# Mutating a minibinder against EsxD

Our target is the type VII secretion protein EsxD, from Mycobacteriaceae.

Target sequence: MALLQVTPEMMRSTAQKIETALEHATVIANQYLANHEAMGAAWQGDGYMSSTNTAGKVQHGLVQATTYGNHLKDGLIKAAMMMEQHEMDASHSFSSFGAVST

Starting minibinder: MSEEKRKKIIELAEKFIDKLNEIASSVQILSSIIDSDSGSFSEDEINEIQSLEEKFIEMLDELEEIAKELLKALKSA

Predicted structure:
Amino acid sequence: MALLQVTPEMMRSTAQKIETALEHATVIANQYLANHEAMGAAWQGDGYMSSTNTAGKVQHGLVQATTYGNHLKDGLIKAAMMMEQHEMDASHSFSSFGAVST
Amino acid sequence: MSEEKRKKIIELAEKFIDKLNEIASSVQILSSIIDSDSGSFSEDEINEIQSLEEKFIEMLDELEEIAKELLKALKSA
Repeated sequence: MALLQVTPEMMRSTAQKIETALEHATVIANQYLANHEAMGAAWQGDGYMSSTNTAGKVQHGLVQATTYGNHLKDGLIKAAMMMEQHEMDASHSFSSFGAVST
Repeated sequence: MSEEKRKKIIELAEKFIDKLNEIASSVQILSSIIDSDSGSFSEDEINEIQSLEEKFIEMLDELEEIAKELLKALKSA
């Protein structure tokens, strides 16, 4: 029976996936906001005004998503660093055979 | 940090990524509708645009909920 173990590399890989998804979503969100502004030339009335209010909420939500995503990325990288530090301390403690003196 | 907490962190992070990708796909559909029209929108296109915008709000709320759970898990580690 194989047990899946979370590694520092998985934490870093996941942080990279968040960054990539944020960059992709940001590009597409900017396209949406630009396209929404262009719709004003072709679509008028109460429907467009309601859609404009929704677009403002989408814009705000995407800013928040970016803020959350950056915090999550940093948290995952920090977790990976803490795991690597723990592994390094254990490895150096044993592999040195007490050769260090000062 | 326990292995169970590490797995939960990865699972929540993947849910966040999946939700972001869902949002991007929905915006892509909306962009395609707008881009395919040369100056006006039909009633059906306007209805579809409005439906997609409502789904955006729902997906953004879900994204925020996932993010809050993940940040909580990362801070308690």

Every structure and outcome here is a computed prediction, and no binding has been measured.

## A13W and E64V

Let's begin with A13W in the binder's first helix and E64V in its second. A13 grazes target T14, I18 and L76, while E64 rests against target Y68.

This variant comes out far behind in the prediction, so the starting design remains our template, the best design so far. There is no reliable pose to inspect, but tryptophan may be too bulky here.

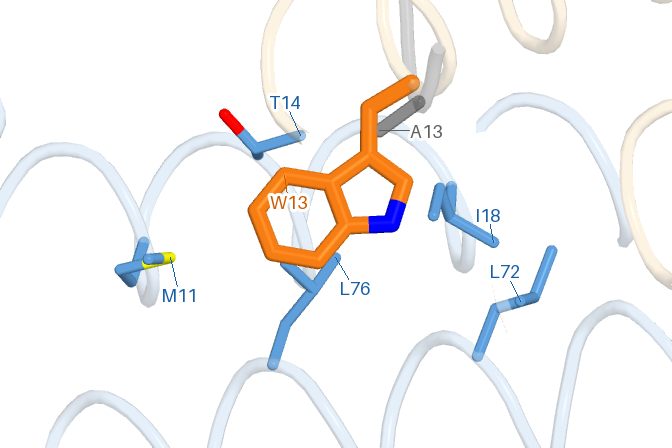
A13W overlaid on the template pose, old side chain gray and new orange, with target T14, I18 and L76 in blue. Each close-up shows one of several predicted models, with close polar atoms joined by dashes; the text counts only contacts that most of the models share.

## A13V and E53I

Now A13V joins E53I. Binder E53, in helix 2, hydrogen-bonds to target Y32 and S51 and lies against T54.

The pair is expected to hurt badly, and the binder's placement becomes uncertain. Isoleucine cannot make those hydrogen bonds, a plausible cause, though valine could also crowd its site.

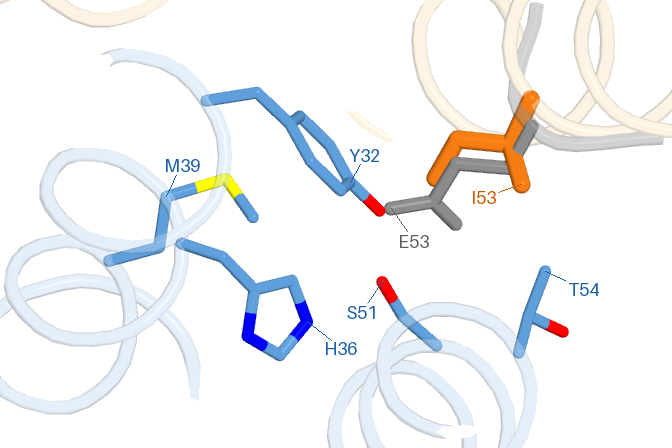
E53I on the template pose, near target Y32, S51 and T54.

## L30F and L70K

Consider L30F and L70K. In helix 1, L30 contacts target Y32; in helix 2, L70 meets target L72.

The prediction puts this variant far behind, with no dependable pose. A charge against leucine is probably costly, but we cannot separate that from the phenylalanine's bulk.

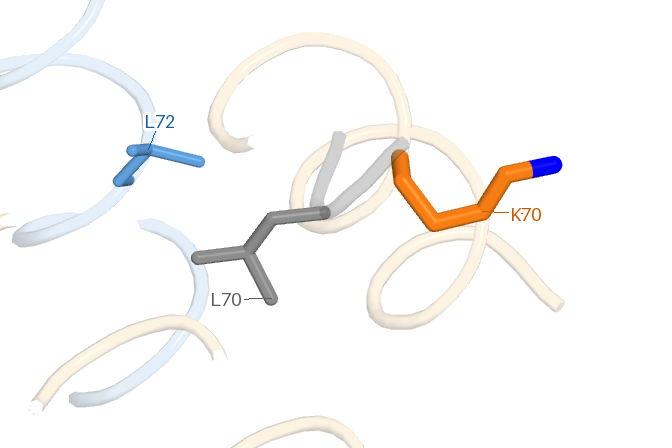
L70K on the template pose, beside target L72.

## K7L and L74Y

K7L and L74Y sit near opposite ends of the binder chain. K7 hydrogen-bonds to the backbone of target L4 and touches V6, while L74 covers target G75.

Together they are expected to hurt. The new contacts are uncertain, but leucine gives up a side-chain hydrogen bond, and tyrosine may fit poorly against the target helix.

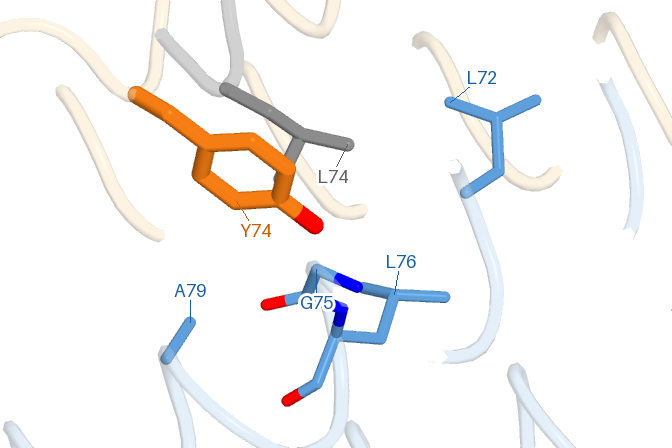
L74Y with target L72, G75, L76 and A79.

## I10A and K68E

Next come I10A and K68E. I10, in helix 1, nestles against target V6 and M11; K68, in helix 2, lies along target Y68.

This variant falls far behind in the prediction and finds no convincing placement. Shortening the isoleucine likely removes hydrophobic packing, although the charge reversal could contribute.

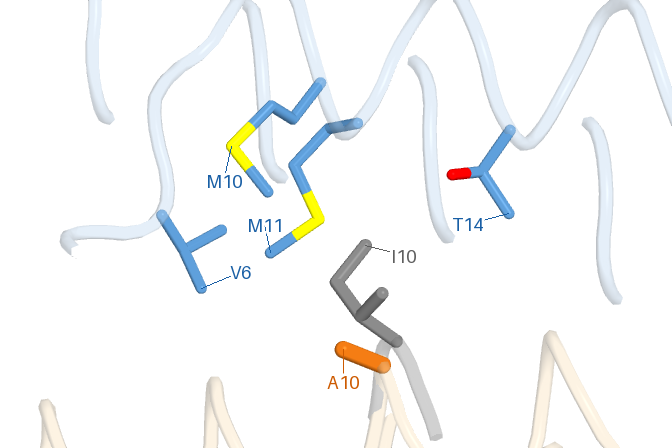
I10A on the template pose, near target V6 and M11.

## E53S and L60N

E53S and L60N both alter helix 2, where E53 bonds to target Y32 and S51, and L60 sits over target G61.

The variant comes out behind, its predicted pose unreliable. Serine may be too short to reach those partners, and asparagine too polar to replace leucine.

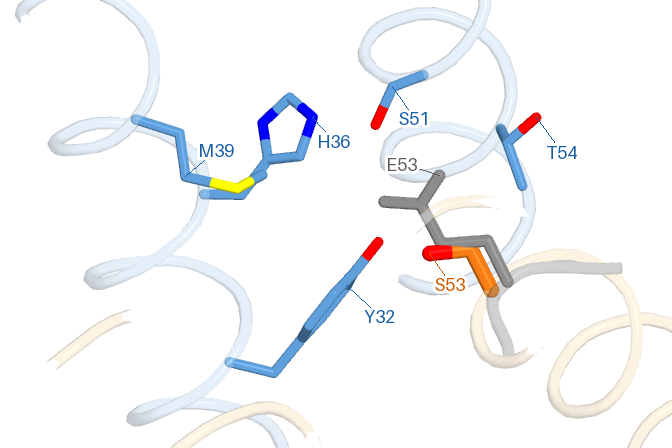
E53S on the template pose, near target Y32, S51 and T54.

## I17A and Q50M

Take I17A with Q50M. In helix 1, I17 presses on target K17 and I18; in helix 2, Q50 just brushes target G47.

We get a variant expected to hurt greatly, with no trustworthy contacts to read. Packing lost at position 17 is one likely explanation.

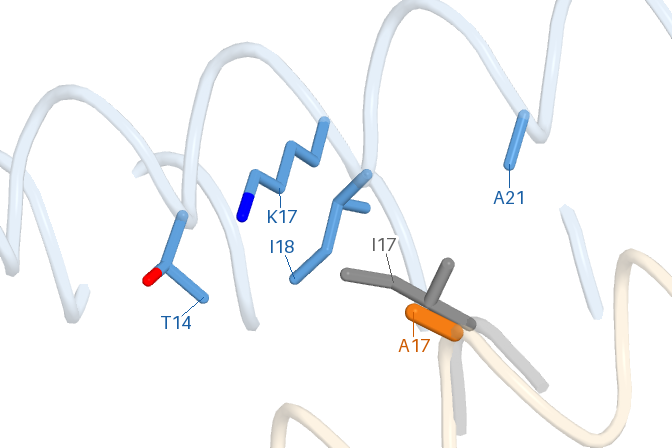
I17A on the template pose, facing target K17 and I18.

## I46K and Q50M

Here Q50M accompanies I46K. Both sit early in helix 2, where I46 leans on target W43 and Q50 skims target G47.

This pair comes out ahead in the prediction and enters the template. K46 still contacts target W43, and M50 settles against target W43 and G47, though binder L63 loses target A65. Methionine and lysine's hydrocarbon stem may together cover the tryptophan better. The result also points toward I17A as the previous variant's problem.

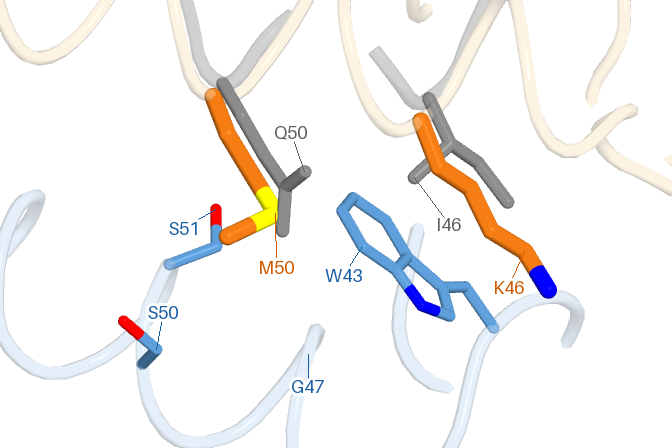
Q50M and I46K around target W43 and G47.

## E53L

E53L alone replaces the binder glutamate that hydrogen-bonds to target Y32 and S51.

It is expected to hurt severely, leaving no clear pose. With only one mutation, we can more safely infer that this site needs a hydrogen-bonding group.

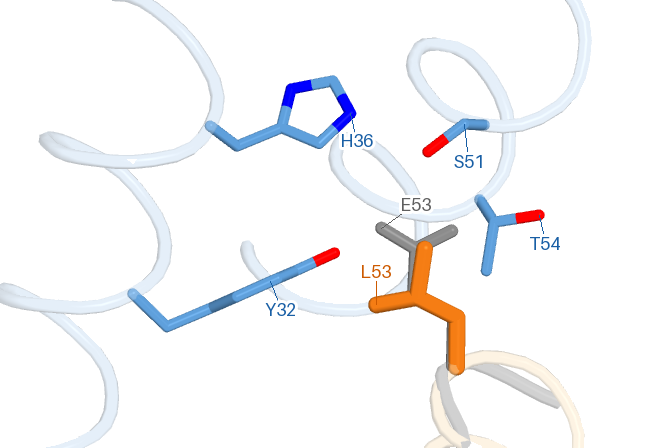
E53L on the template pose, near target Y32, S51 and T54.

## F16K and L70V

Now look at F16K and L70V. F16, in helix 1, contacts target I18, G69 and L72, and binder L70 shares that last partner.

The prediction leaves this variant far behind and its position unresolved. Burying lysine in a hydrophobic patch is probably unfavorable, and valine shortens the reach from helix 2.

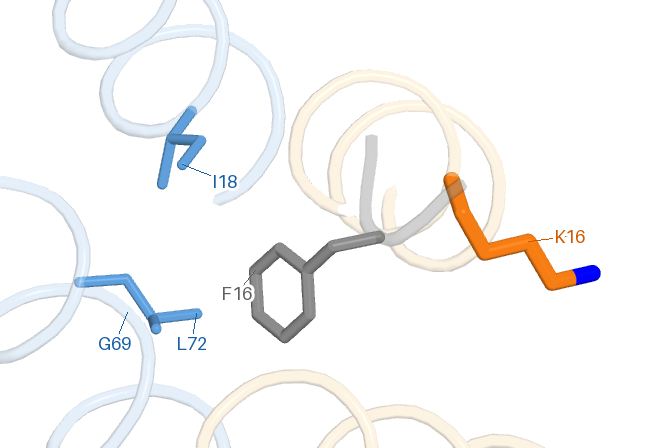
F16K on the template pose, with target I18, G69 and L72.

## K7A and A13H

K7A and A13H share helix 1. In this template, K7 bonds to the backbone of target L3 and touches V6, while A13 lightly meets target T14, I18 and L76.

These mutations are expected to hurt considerably, and no reliable pose emerges. Each enlargement of A13 has fared poorly, suggesting limited room, though always alongside another mutation.

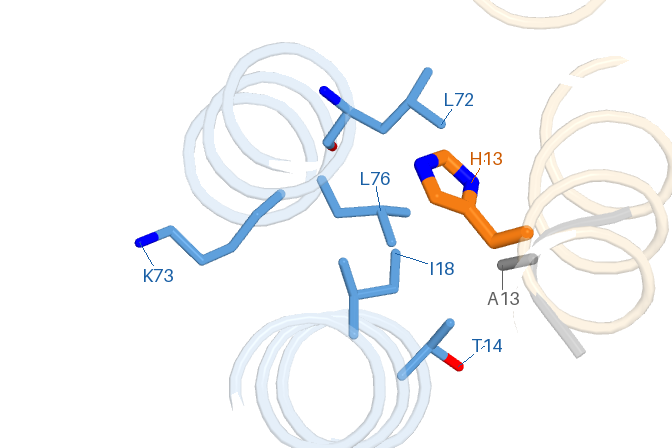
A13H among target T14, I18 and L76.

## L60A

L60A trims the helix 2 leucine lying over target G61.

Predicted to fall far behind, the variant has no well-defined placement. Glycine lacks a side chain, so it probably leaves a hollow that alanine cannot fill.

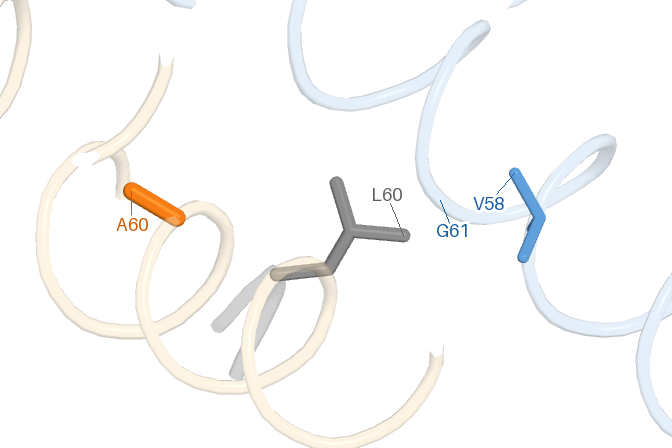
L60A opposite target V58 and G61.

## I17S

With I17S, we change the helix 1 residue resting on target K17 and I18.

This is expected to hurt a great deal, and the pose becomes doubtful. Like I17A, it suggests that the site needs a substantial hydrophobic side chain.

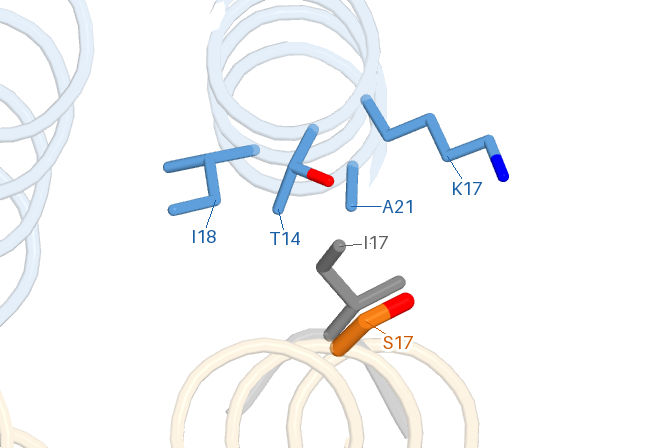
I17S on the template pose, facing target K17 and I18.

## V27M and E64I

Let's turn to V27M and E64I. V27, in helix 1, touches target I28, A29 and Y32. Binder E64 currently both rests against and hydrogen-bonds to target Y68.

The variant comes out far ahead in the prediction and becomes the template. M27 keeps valine's partners and reaches target L62, which binder L60 now touches too. I64 trades the hydrogen bond for packing across target Q64, A65 and Y68. Broader hydrophobic contact likely helps, but neither mutation can claim the credit alone.

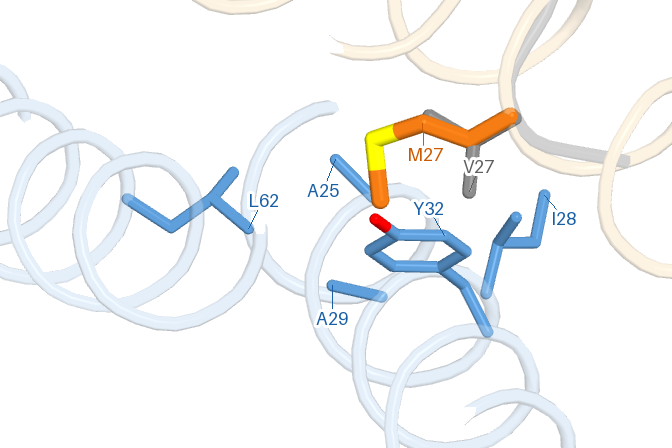
V27M with target I28, A29, Y32 and L62.

## I9Q

I9Q replaces an isoleucine early in helix 1 that contacts target M11.

The prediction places it far behind. The binder adopts a different pose, with Q9 bonding to the backbone of target L72 and touching G75. Perhaps the hydrophobic contact helps hold the original arrangement.

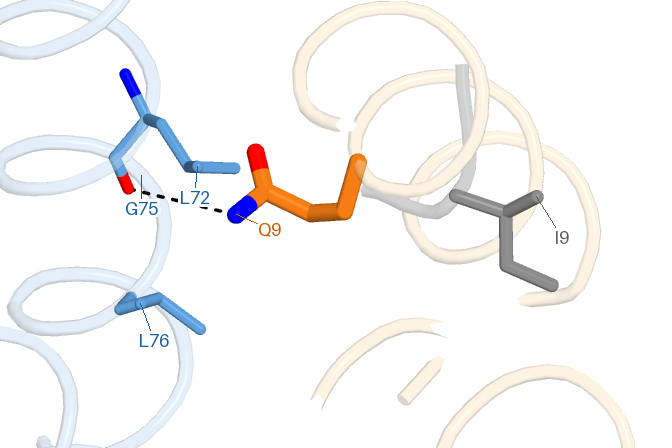
I9Q near target L72, G75 and L76, with the old binder overlaid on the new pose.

## Q28G and E53Q

What about Q28G with E53Q? Q28, in helix 1, lies against target I28, and binder E53 bonds to target Y32 and S51.

The prediction is about level, so the template stays. G28 scarcely reaches target I28, but Q53 keeps both hydrogen bonds and adds one to the backbone of target S51. Binder E14 also gains a salt bridge to target K17. Hydrogen bonding, more than charge, seems to matter at position 53.

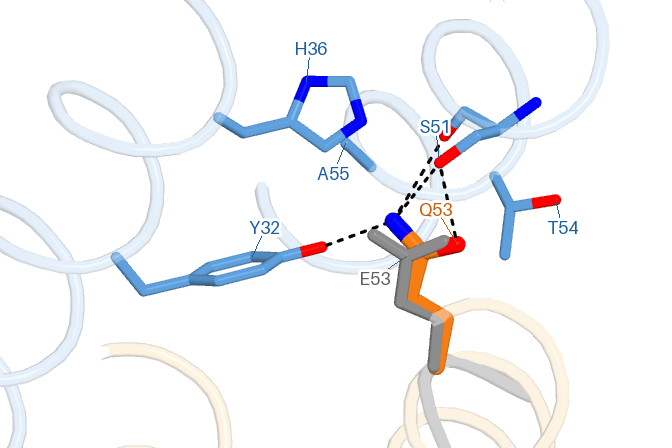
E53Q with target Y32, S51 and T54.

## L60F

L60F puts an aromatic ring in helix 2, where leucine now contacts target V58, G61 and L62.

This mutation is expected to help, and we carry it forward. F60 keeps those partners and adds target A65. Binder L63 also regains that alanine, while binder K7 loses packing with target L3. The ring plausibly fills the hollow over the glycine, which fits the poorer results with smaller alanine and asparagine.

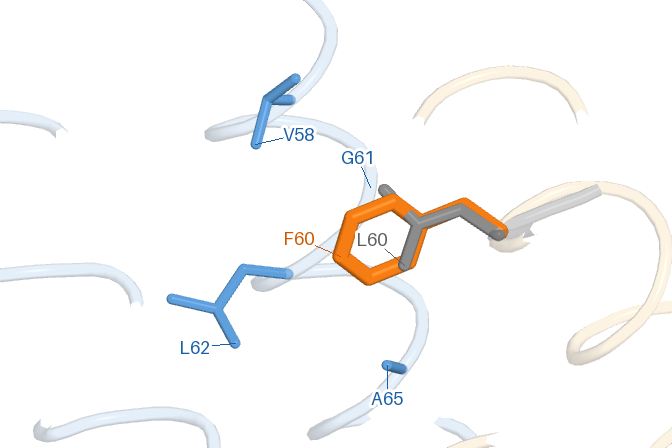
L60F with target V58, G61, L62 and A65.

## D35E and I57V

D35E lengthens a helix 1 residue that hardly reaches target N35. I57V shortens a helix 2 residue touching target T54, K57 and V58.

The pair comes out ahead in the prediction, and both join the template. E35 rests against and hydrogen-bonds to target N35, while V57 keeps only target K57. Elsewhere, binder K7 and I10 gain packing with target L3, and binder S31 loses contact with target Y32 and a backbone hydrogen bond to N35. Glutamate's reach may explain the gain, though its effect is not isolated.

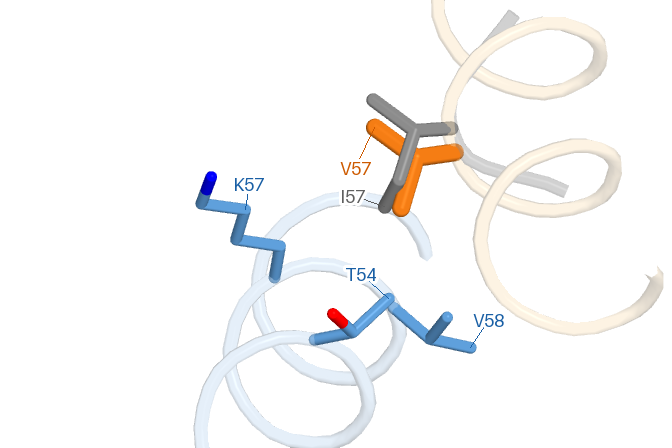
I57V beside target T54, K57 and V58.

## A67G and K75R

A67G and K75R lie late in helix 2. A67 touches target Y68, and K75 has no consistent partner.

The variant is predicted to make little difference, and neither mutation is kept. G67 only brushes target Y68 and L72, and R75 grazes target H71. Binder K7 gains a bond to the backbone of target L4. These small shifts may simply balance out.

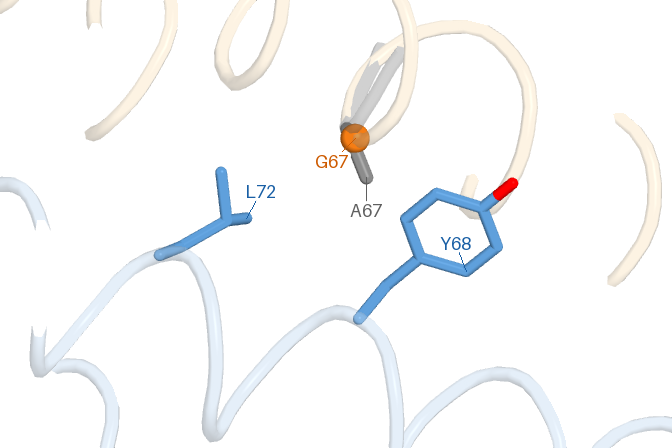
A67G near target Y68 and L72.

## V27M, D35E, I46K, Q50M, I57V, L60F and E64I together

Our best design carries these mutations and comes out far ahead of the start, with a confidently predicted interface.

Final sequence: MSEEKRKKIIELAEKFIDKLNEIASSMQILSSIIESDSGSFSEDEKNEIMSLEEKFVEMFDELIEIAKELLKALKSA

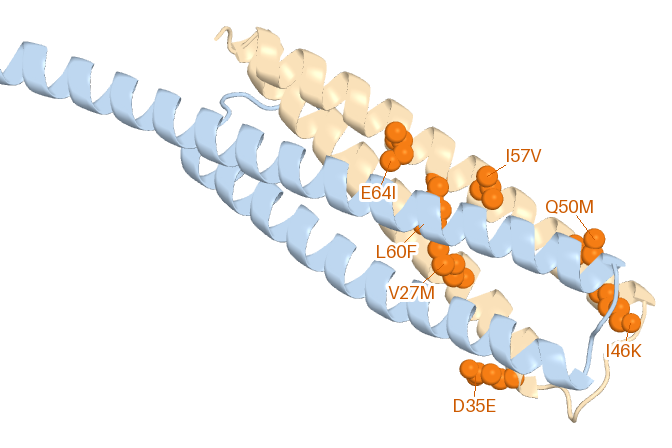
The final complex, target pale blue and binder pale orange, with mutated side chains as orange spheres.

So what does EsxD want? The predictions favor a long hydrophobic face across both binder helices. Keep large nonpolar side chains at I9 and I10 for target M11, at F16 and I17 for target I18, and at L70 and L74 around target L72. In the middle, they favor phenylalanine at binder position 60, over target G61. Binder M27 with I64 is favored as a pair, as is K46 with M50 against target W43.

Polar groups belong where they have partners. Binder position 53 favors glutamate or glutamine, able to bond to target Y32 and S51, and binder E35, introduced with V57, reaches target N35.

The predictions argue against a hydrophobic residue at binder position 53, small ones at 17 or 60, and a polar one at 9. Paired mutations suggest, less firmly, keeping 13 small and avoiding lysine at 16 and 70.